Mutating a nanobody against TnpV

The target is the bacterial TnpV protein: MKEKIIENGIEYVKRGDYYYPNVEVPKKRYPIGVYGRLHKEFIKEYRKGFYTSLILQGKLDEYIYEIDREAYNMLNDLISKYAEQEGVTEKLKAENQMLWVQRMNNIRSRVTDIVNSDFIFV

The starting nanobody, numbered sequentially along its chain, is: QVQLQESGGGLVQPGGSLRLSCAASGDVSSIYELGWYRQSPGKQRELVATIYSSGSAIHVYSVKGRFTISRENAKNAWYLQMNSLKPEDTGVYYCHARLRRFGQSWGQGTQVTVSS

The predicted pose of the binder on its target:
């Protein structure tokens, strides 16, 4: 018994004894990464009134999505600024890739600490 | 909303010093990045220095060693100490803040002129 069939150009999937159209009703999507999840837990624990207000307004997922995206933008911006300041360039990568990787990893570690302390856990 | 007010600009001879100040008012709790930008005639506004509440500071290469950004958290103020000024440092200096979820805010600018 096939799990999926196509009939008249529409895909169907089997659920129990019946085939249903494999269509998805559009809904808002708020994919978040680690920064959004960290901030969500932080406000749940340390900003309870604000957290509850967001839930009651139905705005928690949108808020956390915005914070998550802004944190990644801040991360990338800081990495770029520190790399320029410290001479971690494409020229260095071409001349000594291992050193470039080492210095870039150091930058990413320091930048992650800044984003956590100055943006996420506030 | 956050309002920023600069002070401390002026005319100075090459090699001289100036100290720029920025005071923030309004809902300052959302600020996560503080900084200074400048705009020379005919050029785009460019970053000079930024500072975070952790004390971490970034200076662009052209001012590193000569300018120092600092902050005073109790006063919601930050500063740019400008030493060994050169004619190429001439421009309008803007204080700047980035706010979580509310974008950014700019001061009106203060003129710095380095000329003999």

Every structure and binding effect described here is predicted by computer, and none is measured.

How does p.Tyr32Arg alter the interaction between binder and target? The predicted interaction is greatly diminished. In the starting design, our first reference, Tyr32 of the binder's CDR1 lies against the target's Met74 and Phe119. With arginine, the variant cannot be placed reliably on the target. A flexible, charged side chain is probably a poor substitute for a ring beside these nonpolar residues.

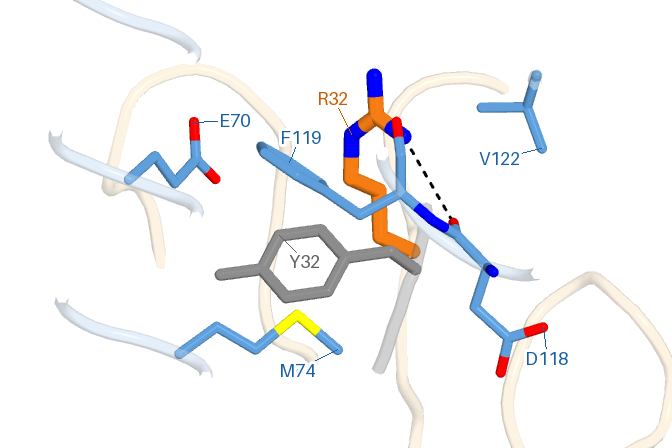
The binder's p.Tyr32Arg near the target's Met74 and Phe119, with the old side chain gray, the new one orange and target residues blue. The close-ups each come from a single predicted structure, whose polar contacts are dashed; some don't hold up in repeat predictions, and the text doesn't count them.

What is the expected effect of p.Ser53Arg? It is expected to enhance binding, and this variant becomes the reference. Ser53 in CDR2 hydrogen-bonds to the target's Asp118, whereas arginine only grazes that residue, so no new salt bridge explains the gain. Elsewhere, the binder's Arg100 acquires a hydrogen bond to the backbone of the target's terminal Val122, which suggests that the benefit may be indirect.

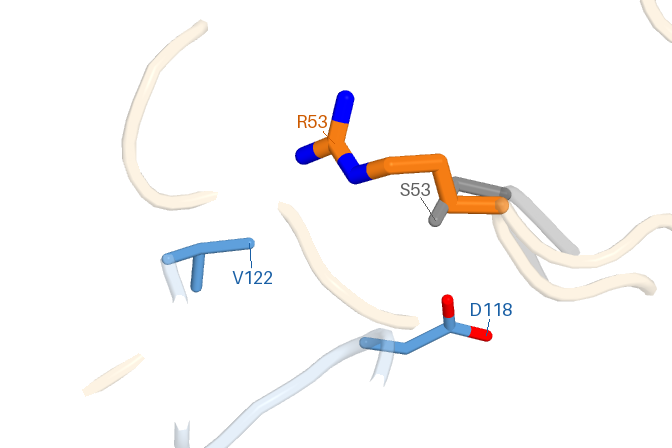
The binder's p.Ser53Arg with the target's Asp118 and Val122.

Does p.Arg53Ser/p.Ile58Leu weaken binding? Yes, it is predicted to. Serine recovers its hydrogen bonding to the target's Asp118, and leucine, also in CDR2, meets the target's Lys81 and Tyr82 as isoleucine does. The binder's Arg100 gives up the target's Ile67 and Val122 and bonds to His39 and Tyr63 instead. Undoing the earlier gain could account for the loss, but leucine's share is unknown.

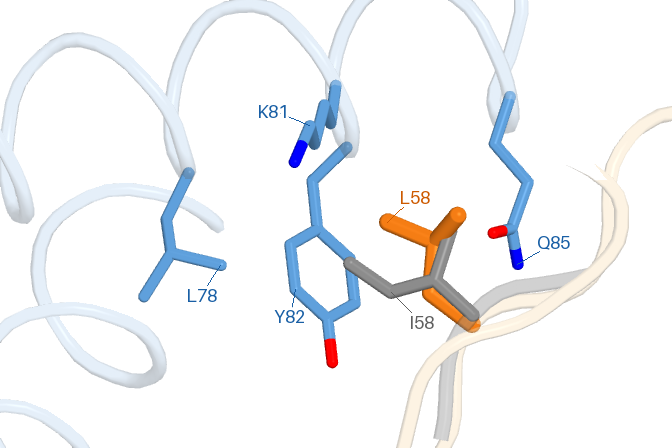
The binder's p.Ile58Leu with the target's Leu78, Lys81, Tyr82 and Gln85.

What is the verdict on p.Arg100Phe? It is predicted to be highly detrimental. In the reference, Arg100 of CDR3 rests against the target's Ile67 and Phe119 and hydrogen-bonds to the backbone of Phe119 and Val122. The variant yields no trustworthy binding arrangement. Phenylalanine offers nonpolar surface, but its ring cannot donate those hydrogen bonds, which may be the problem.

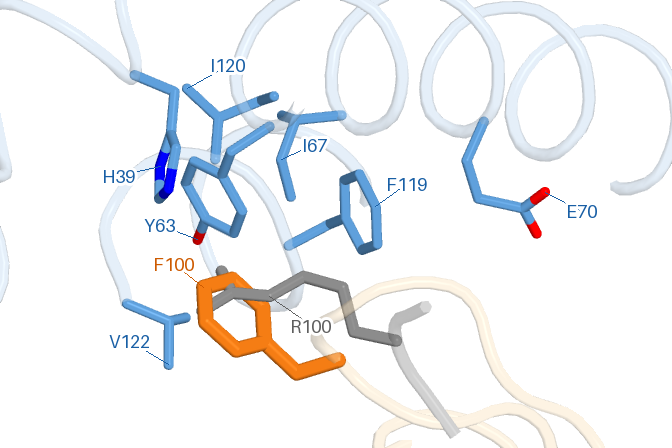
The binder's p.Arg100Phe with the target's Ile67, Phe119 and Val122.

How does p.Arg100Val change the interaction? In the model it is sharply diminished, and again the binder's placement is uncertain. Valine has neither arginine's reach toward the target's Ile67 and Phe119 nor its polar tip. With both a large and a small nonpolar residue faring badly, hydrophobicity alone seems insufficient here.

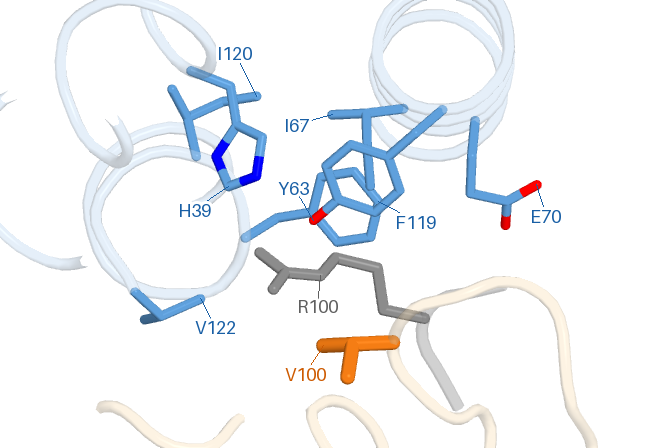
The binder's p.Arg100Val with the target's Ile67, Phe119 and Val122.

What should we expect from p.Glu33Trp/p.His59Tyr? Binding is expected to fall steeply. Glu33 in CDR1 forms a salt bridge with the target's Lys81, although it also sits near the like-charged Asp77. His59 in CDR2 makes a backbone hydrogen bond to the target's Gln85. The variant has no dependable bound structure. Losing the charge pair or accommodating larger rings could be responsible, and the two mutations cannot be judged separately.

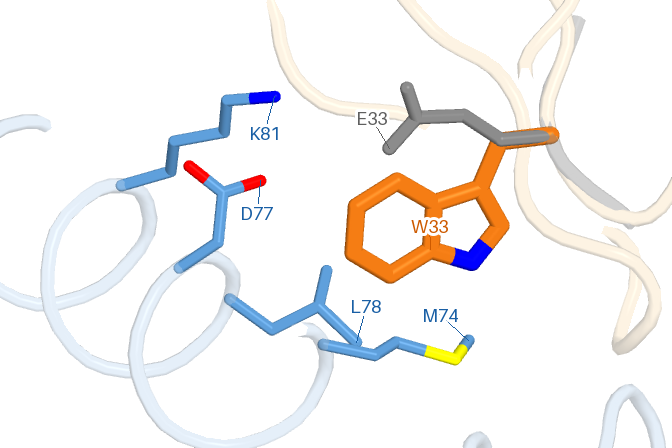
The binder's p.Glu33Trp, laid onto the reference's pose, with the target's Met74, Asp77, Leu78 and Lys81.

Does p.Arg53Asn weaken binding? Yes, according to the prediction. Asn53 makes a backbone hydrogen bond to the target's Asp118, which arginine only brushes, yet the binder's Arg100 loses its contacts with the target's Ile67 and Val122. The same losses accompany the return to serine, strengthening the inference that Arg53 helps through the way CDR3 sits.

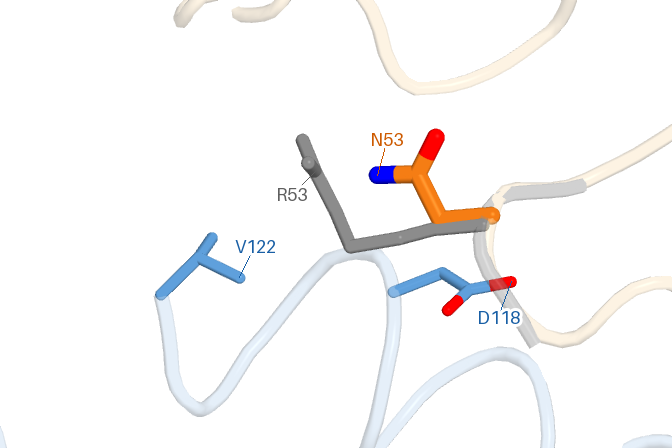
The binder's p.Arg53Asn with the target's Asp118 and Val122.

What is the verdict on p.Ile58Met/p.Arg100Phe? The prediction is detrimental. Methionine keeps isoleucine's contacts with the target's Lys81 and Tyr82. This time Phe100 does find a place, against the target's Tyr63, Glu66, Ile67, Glu70 and Phe119, but without arginine's bonds to the backbone. The binder's Tyr32 gains a hydrogen bond to the target's Glu70, while its Arg101 leaves Tyr63 and Ile67 and its Ser56 leaves Ile114. Broad contact by the ring apparently does not make up for what is lost. The contacts do not explain why the pair fares less badly than p.Arg100Phe alone.

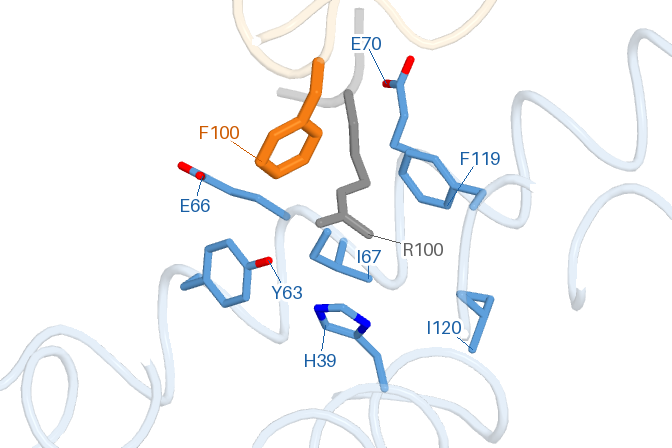
The binder's p.Arg100Phe with the target's Tyr63, Glu66, Ile67, Glu70 and Phe119.

How does p.Tyr32Asn/p.Ser56Asp affect the interaction? The computed interaction is much diminished, and no reliable complex emerges. Asparagine removes the ring that meets the target's Met74 and Phe119, while aspartate puts a charge where Ser56 of CDR2 touches the target's Ile114. Both are plausible mismatches with nonpolar surface, and either could drive the result.

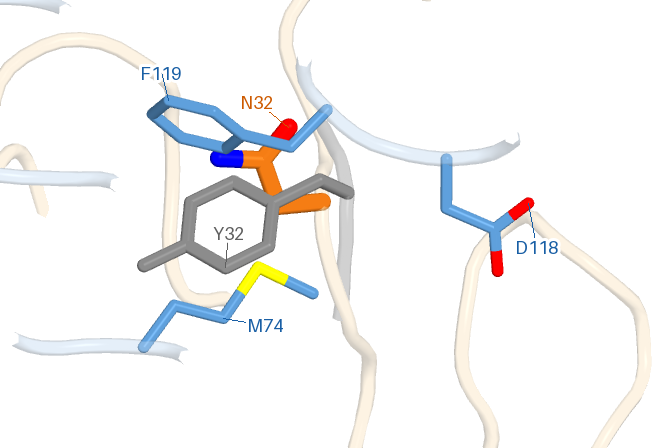
The binder's p.Tyr32Asn, laid onto the reference's pose, with the target's Met74, Asp118 and Phe119.

What effect is expected of p.Tyr32Trp/p.Ala57Leu? It is expected to diminish binding greatly. Tryptophan still reaches the target's Met74 and Phe119, and leucine in CDR2, like alanine, scarcely meets the target's Tyr82. CDR3 contacts change, however: the binder's Arg100 and Arg101 both leave the target's Ile67, Arg100 loses its bond to Val122, and the binder's Phe102 engages the target's Glu66, Arg69 and Glu70. The larger ring may unsettle that loop, though leucine cannot be ruled out.

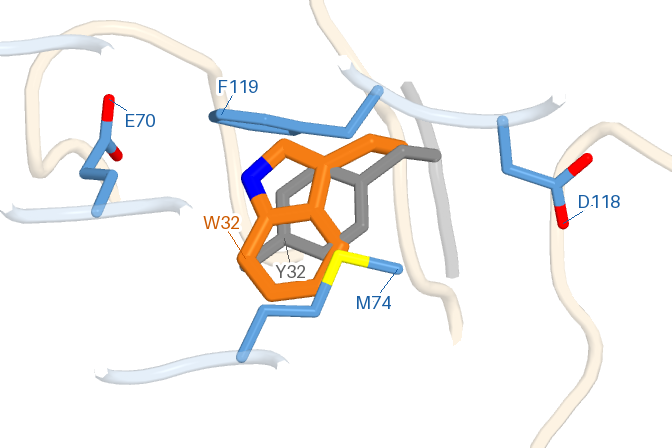
The binder's p.Tyr32Trp with the target's Glu70, Met74, Asp118 and Phe119.

Does p.Ser56Ala/p.Ile58Val weaken binding? No, it is predicted to strengthen it, and both mutations join Arg53 in the new reference. Alanine keeps serine's contact with the target's Ile114 without bringing a hydroxyl to that nonpolar side chain. Valine retains the target's Lys81 and Tyr82 and adds Gln85, which the binder's framework Lys64 now touches too. Smaller side chains may let CDR2 settle more snugly, but neither mutation can claim the gain alone.

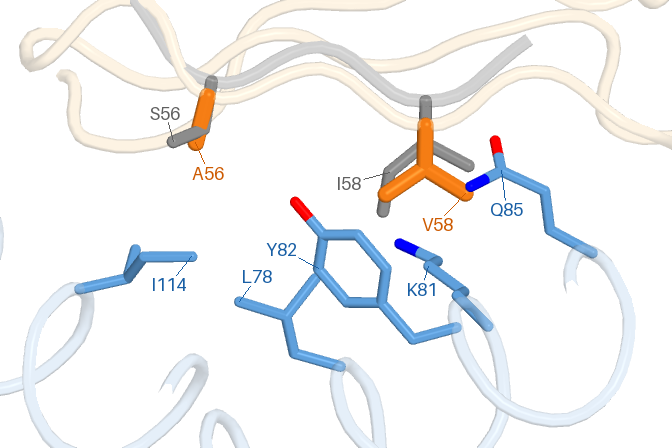
The binder's p.Ser56Ala/p.Ile58Val with the target's Lys81, Tyr82, Gln85 and Ile114.

What is the verdict on p.Arg98Lys/p.Arg101Leu? It is about neutral in the prediction, so the reference stays. Both sites are in CDR3. Arg98 has no consistent partner, whereas lysine forms a salt bridge with the target's Asp77, close to the like-charged Lys81. Leu101 loses arginine's salt bridge with the target's Glu66, but lies along Tyr63, Glu66, Ile67 and Glu70 and keeps the backbone hydrogen bond to Glu70. The changes may offset each other, or each may matter little.

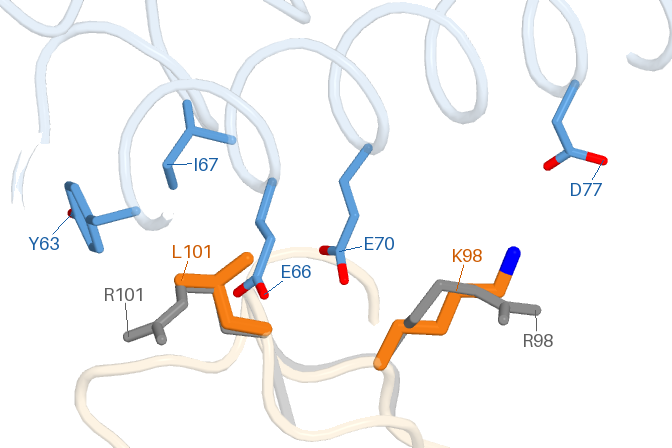
The binder's p.Arg98Lys/p.Arg101Leu with the target's Tyr63, Glu66, Ile67, Glu70 and Asp77.

How does p.Thr50Trp alter the interaction? The modelled interaction is severely diminished. Thr50 in CDR2 hardly reaches the target's Lys81, while tryptophan presses against both Leu78 and Lys81. But the binder's Arg53 loses the backbone hydrogen bond it makes to Asp118 in the current reference, its Lys64 leaves Gln85, and its Arg100 leaves Ile67. Despite new CDR3 contacts with the target's His39 and Glu70, the bulky ring seems to disturb more than it adds.

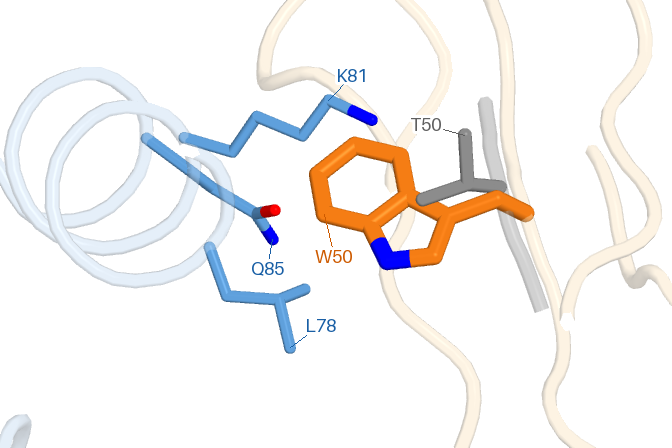
The binder's p.Thr50Trp with the target's Leu78, Lys81 and Gln85.

What is the expected effect of p.Tyr32Ile? Binding is expected to be far weaker. Isoleucine preserves contact with the target's Met74 and Phe119, yet CDR3 changes as in the Trp32 variant: the binder's Arg100 and Arg101 leave Ile67, the bond to Val122 goes, and its Phe102 meets the target's Glu66, Arg69 and Glu70. Since this is a lone mutation, it suggests that tyrosine's particular shape helps position the neighboring loop.

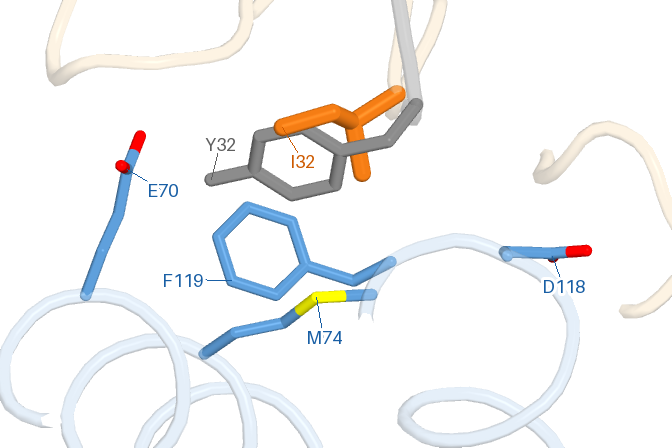
The binder's p.Tyr32Ile with the target's Glu70, Met74, Asp118 and Phe119.

Does p.Ala57Thr weaken binding? No, predicted binding looks essentially unaffected, and the mutation is not kept. Alanine only skims the target's Tyr82 and Gln85. With threonine, a backbone hydrogen bond to Tyr82 appears, but the binder's Val58 loses touch with Gln85, perhaps an even trade.

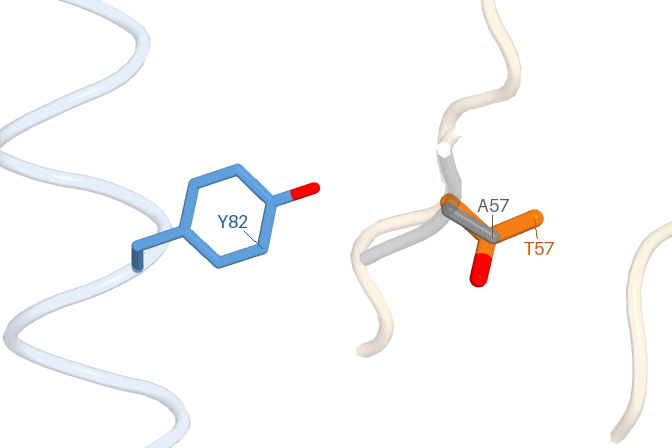
The binder's p.Ala57Thr with the target's Tyr82.

What is the verdict on p.Arg98Lys by itself? It is computed to be roughly neutral, leaving the reference in place. Lysine again pairs with the target's Asp77, where arginine has no lasting contact. Repulsion from the target's nearby Lys81, or the cost of taking charges out of water, may cancel the attraction.

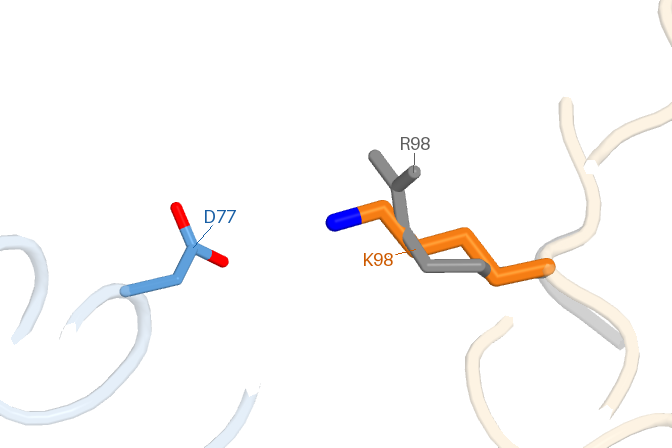
The binder's p.Arg98Lys with the target's Asp77.

How does p.Arg98Lys/p.Leu99Ile change the interaction? It leaves the predicted interaction much as it is, and is not carried forward. Lys98 once more sits between the target's Asp77 and Lys81 in charge terms, attracted by one and repelled by the other. Leu99 in CDR3 only grazes the target's Glu70, and isoleucine makes no regular contact, so there is probably little to lose.

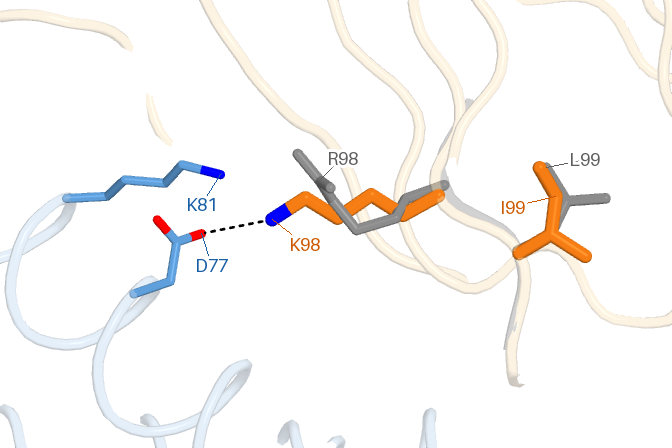
The binder's p.Arg98Lys/p.Leu99Ile with the target's Asp77 and Lys81.

What should we expect from p.Tyr32Gly? A large loss of binding is expected, with no credible placement on the target. Glycine leaves no side chain to cover the target's Met74 and Phe119, and it makes the backbone more flexible. This fits the inference that the site needs tyrosine's own size and shape.

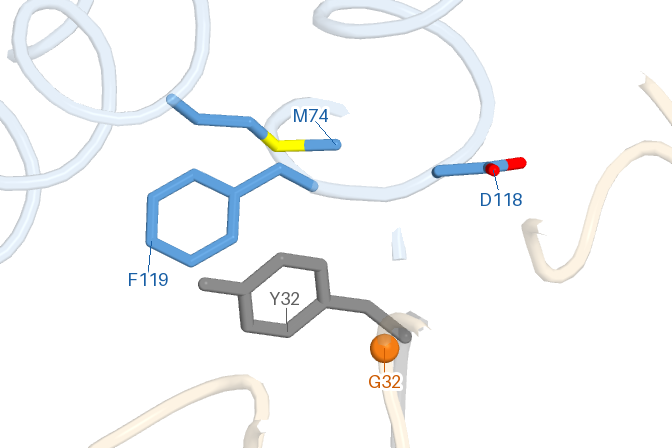
The binder's p.Tyr32Gly with the target's Met74, Asp118 and Phe119.

Does p.Leu99Ile/p.Arg101Leu weaken binding? No, it looks about the same in the model, and the reference stands. Ile99 stays at the fringe of the target's Glu70. Leu101 gives up the salt bridge to the target's Glu66 but lies against Tyr63, Glu66 and Ile67 and retains the backbone bond to Glu70, while the binder's Tyr32 gains a hydrogen bond to Glu70. Both Leu101 variants suggest that this salt bridge is dispensable.

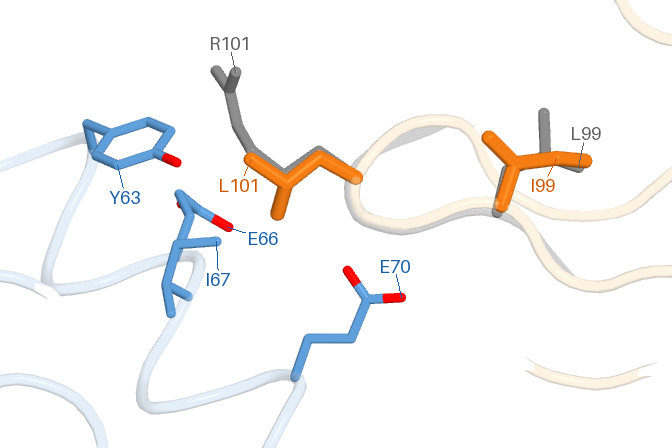
The binder's p.Leu99Ile/p.Arg101Leu with the target's Tyr63, Glu66, Ile67 and Glu70.

The best design overall carries p.Ser53Arg/p.Ser56Ala/p.Ile58Val. It is predicted to bind far better than the starting nanobody, with a confidently modelled interface. Its sequence is: QVQLQESGGGLVQPGGSLRLSCAASGDVSSIYELGWYRQSPGKQRELVATIYRSGAAVHVYSVKGRFTISRENAKNAWYLQMNSLKPEDTGVYYCHARLRRFGQSWGQGTQVTVSS

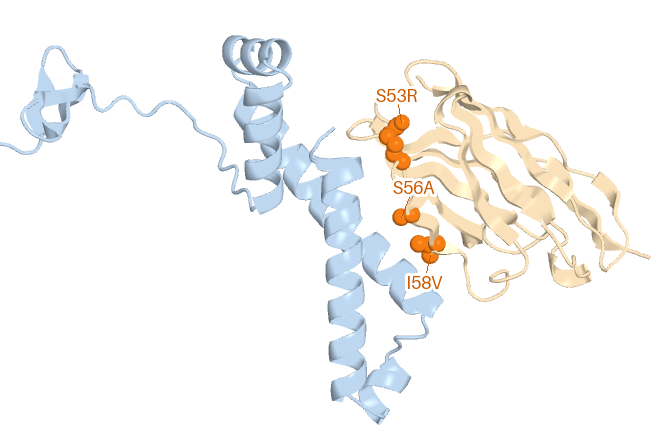
The whole final complex, with the target pale blue, the binder pale orange and the side chains that differ from the start as orange spheres.

So what does this mostly helical site want from a binder? The predictions favor tyrosine at binder position 32, against the target's Met74 and Phe119, and arginine at 100, long enough to lie along the target's Ile67 and Phe119 and able to hydrogen-bond to the backbone at the chain's end. Every variant replacing either residue is predicted to bind worse.

In CDR2, the predictions favor arginine at 53 over serine or asparagine, apparently for an indirect effect, and the small nonpolar pair Ala56 and Val58 against the target's Ile114, Lys81, Tyr82 and Gln85. The best model also keeps the binder's Tyr52 on the target's Met74, Leu78 and Ile114, its Ser54 bonded to Asp118, its Glu33 and framework Leu47 at Lys81, and its His59 and Lys64 at Gln85, though none of these is tested alone. There is latitude, without predicted gain, for Thr57, Lys98, Ile99 and Leu101 in the binder.

The predictions argue against tryptophan at 50, nonpolar residues at 100, and enlarging 33 and 59 together. Above all, they favor preserving the fit of the whole interface over adding a local contact at its expense.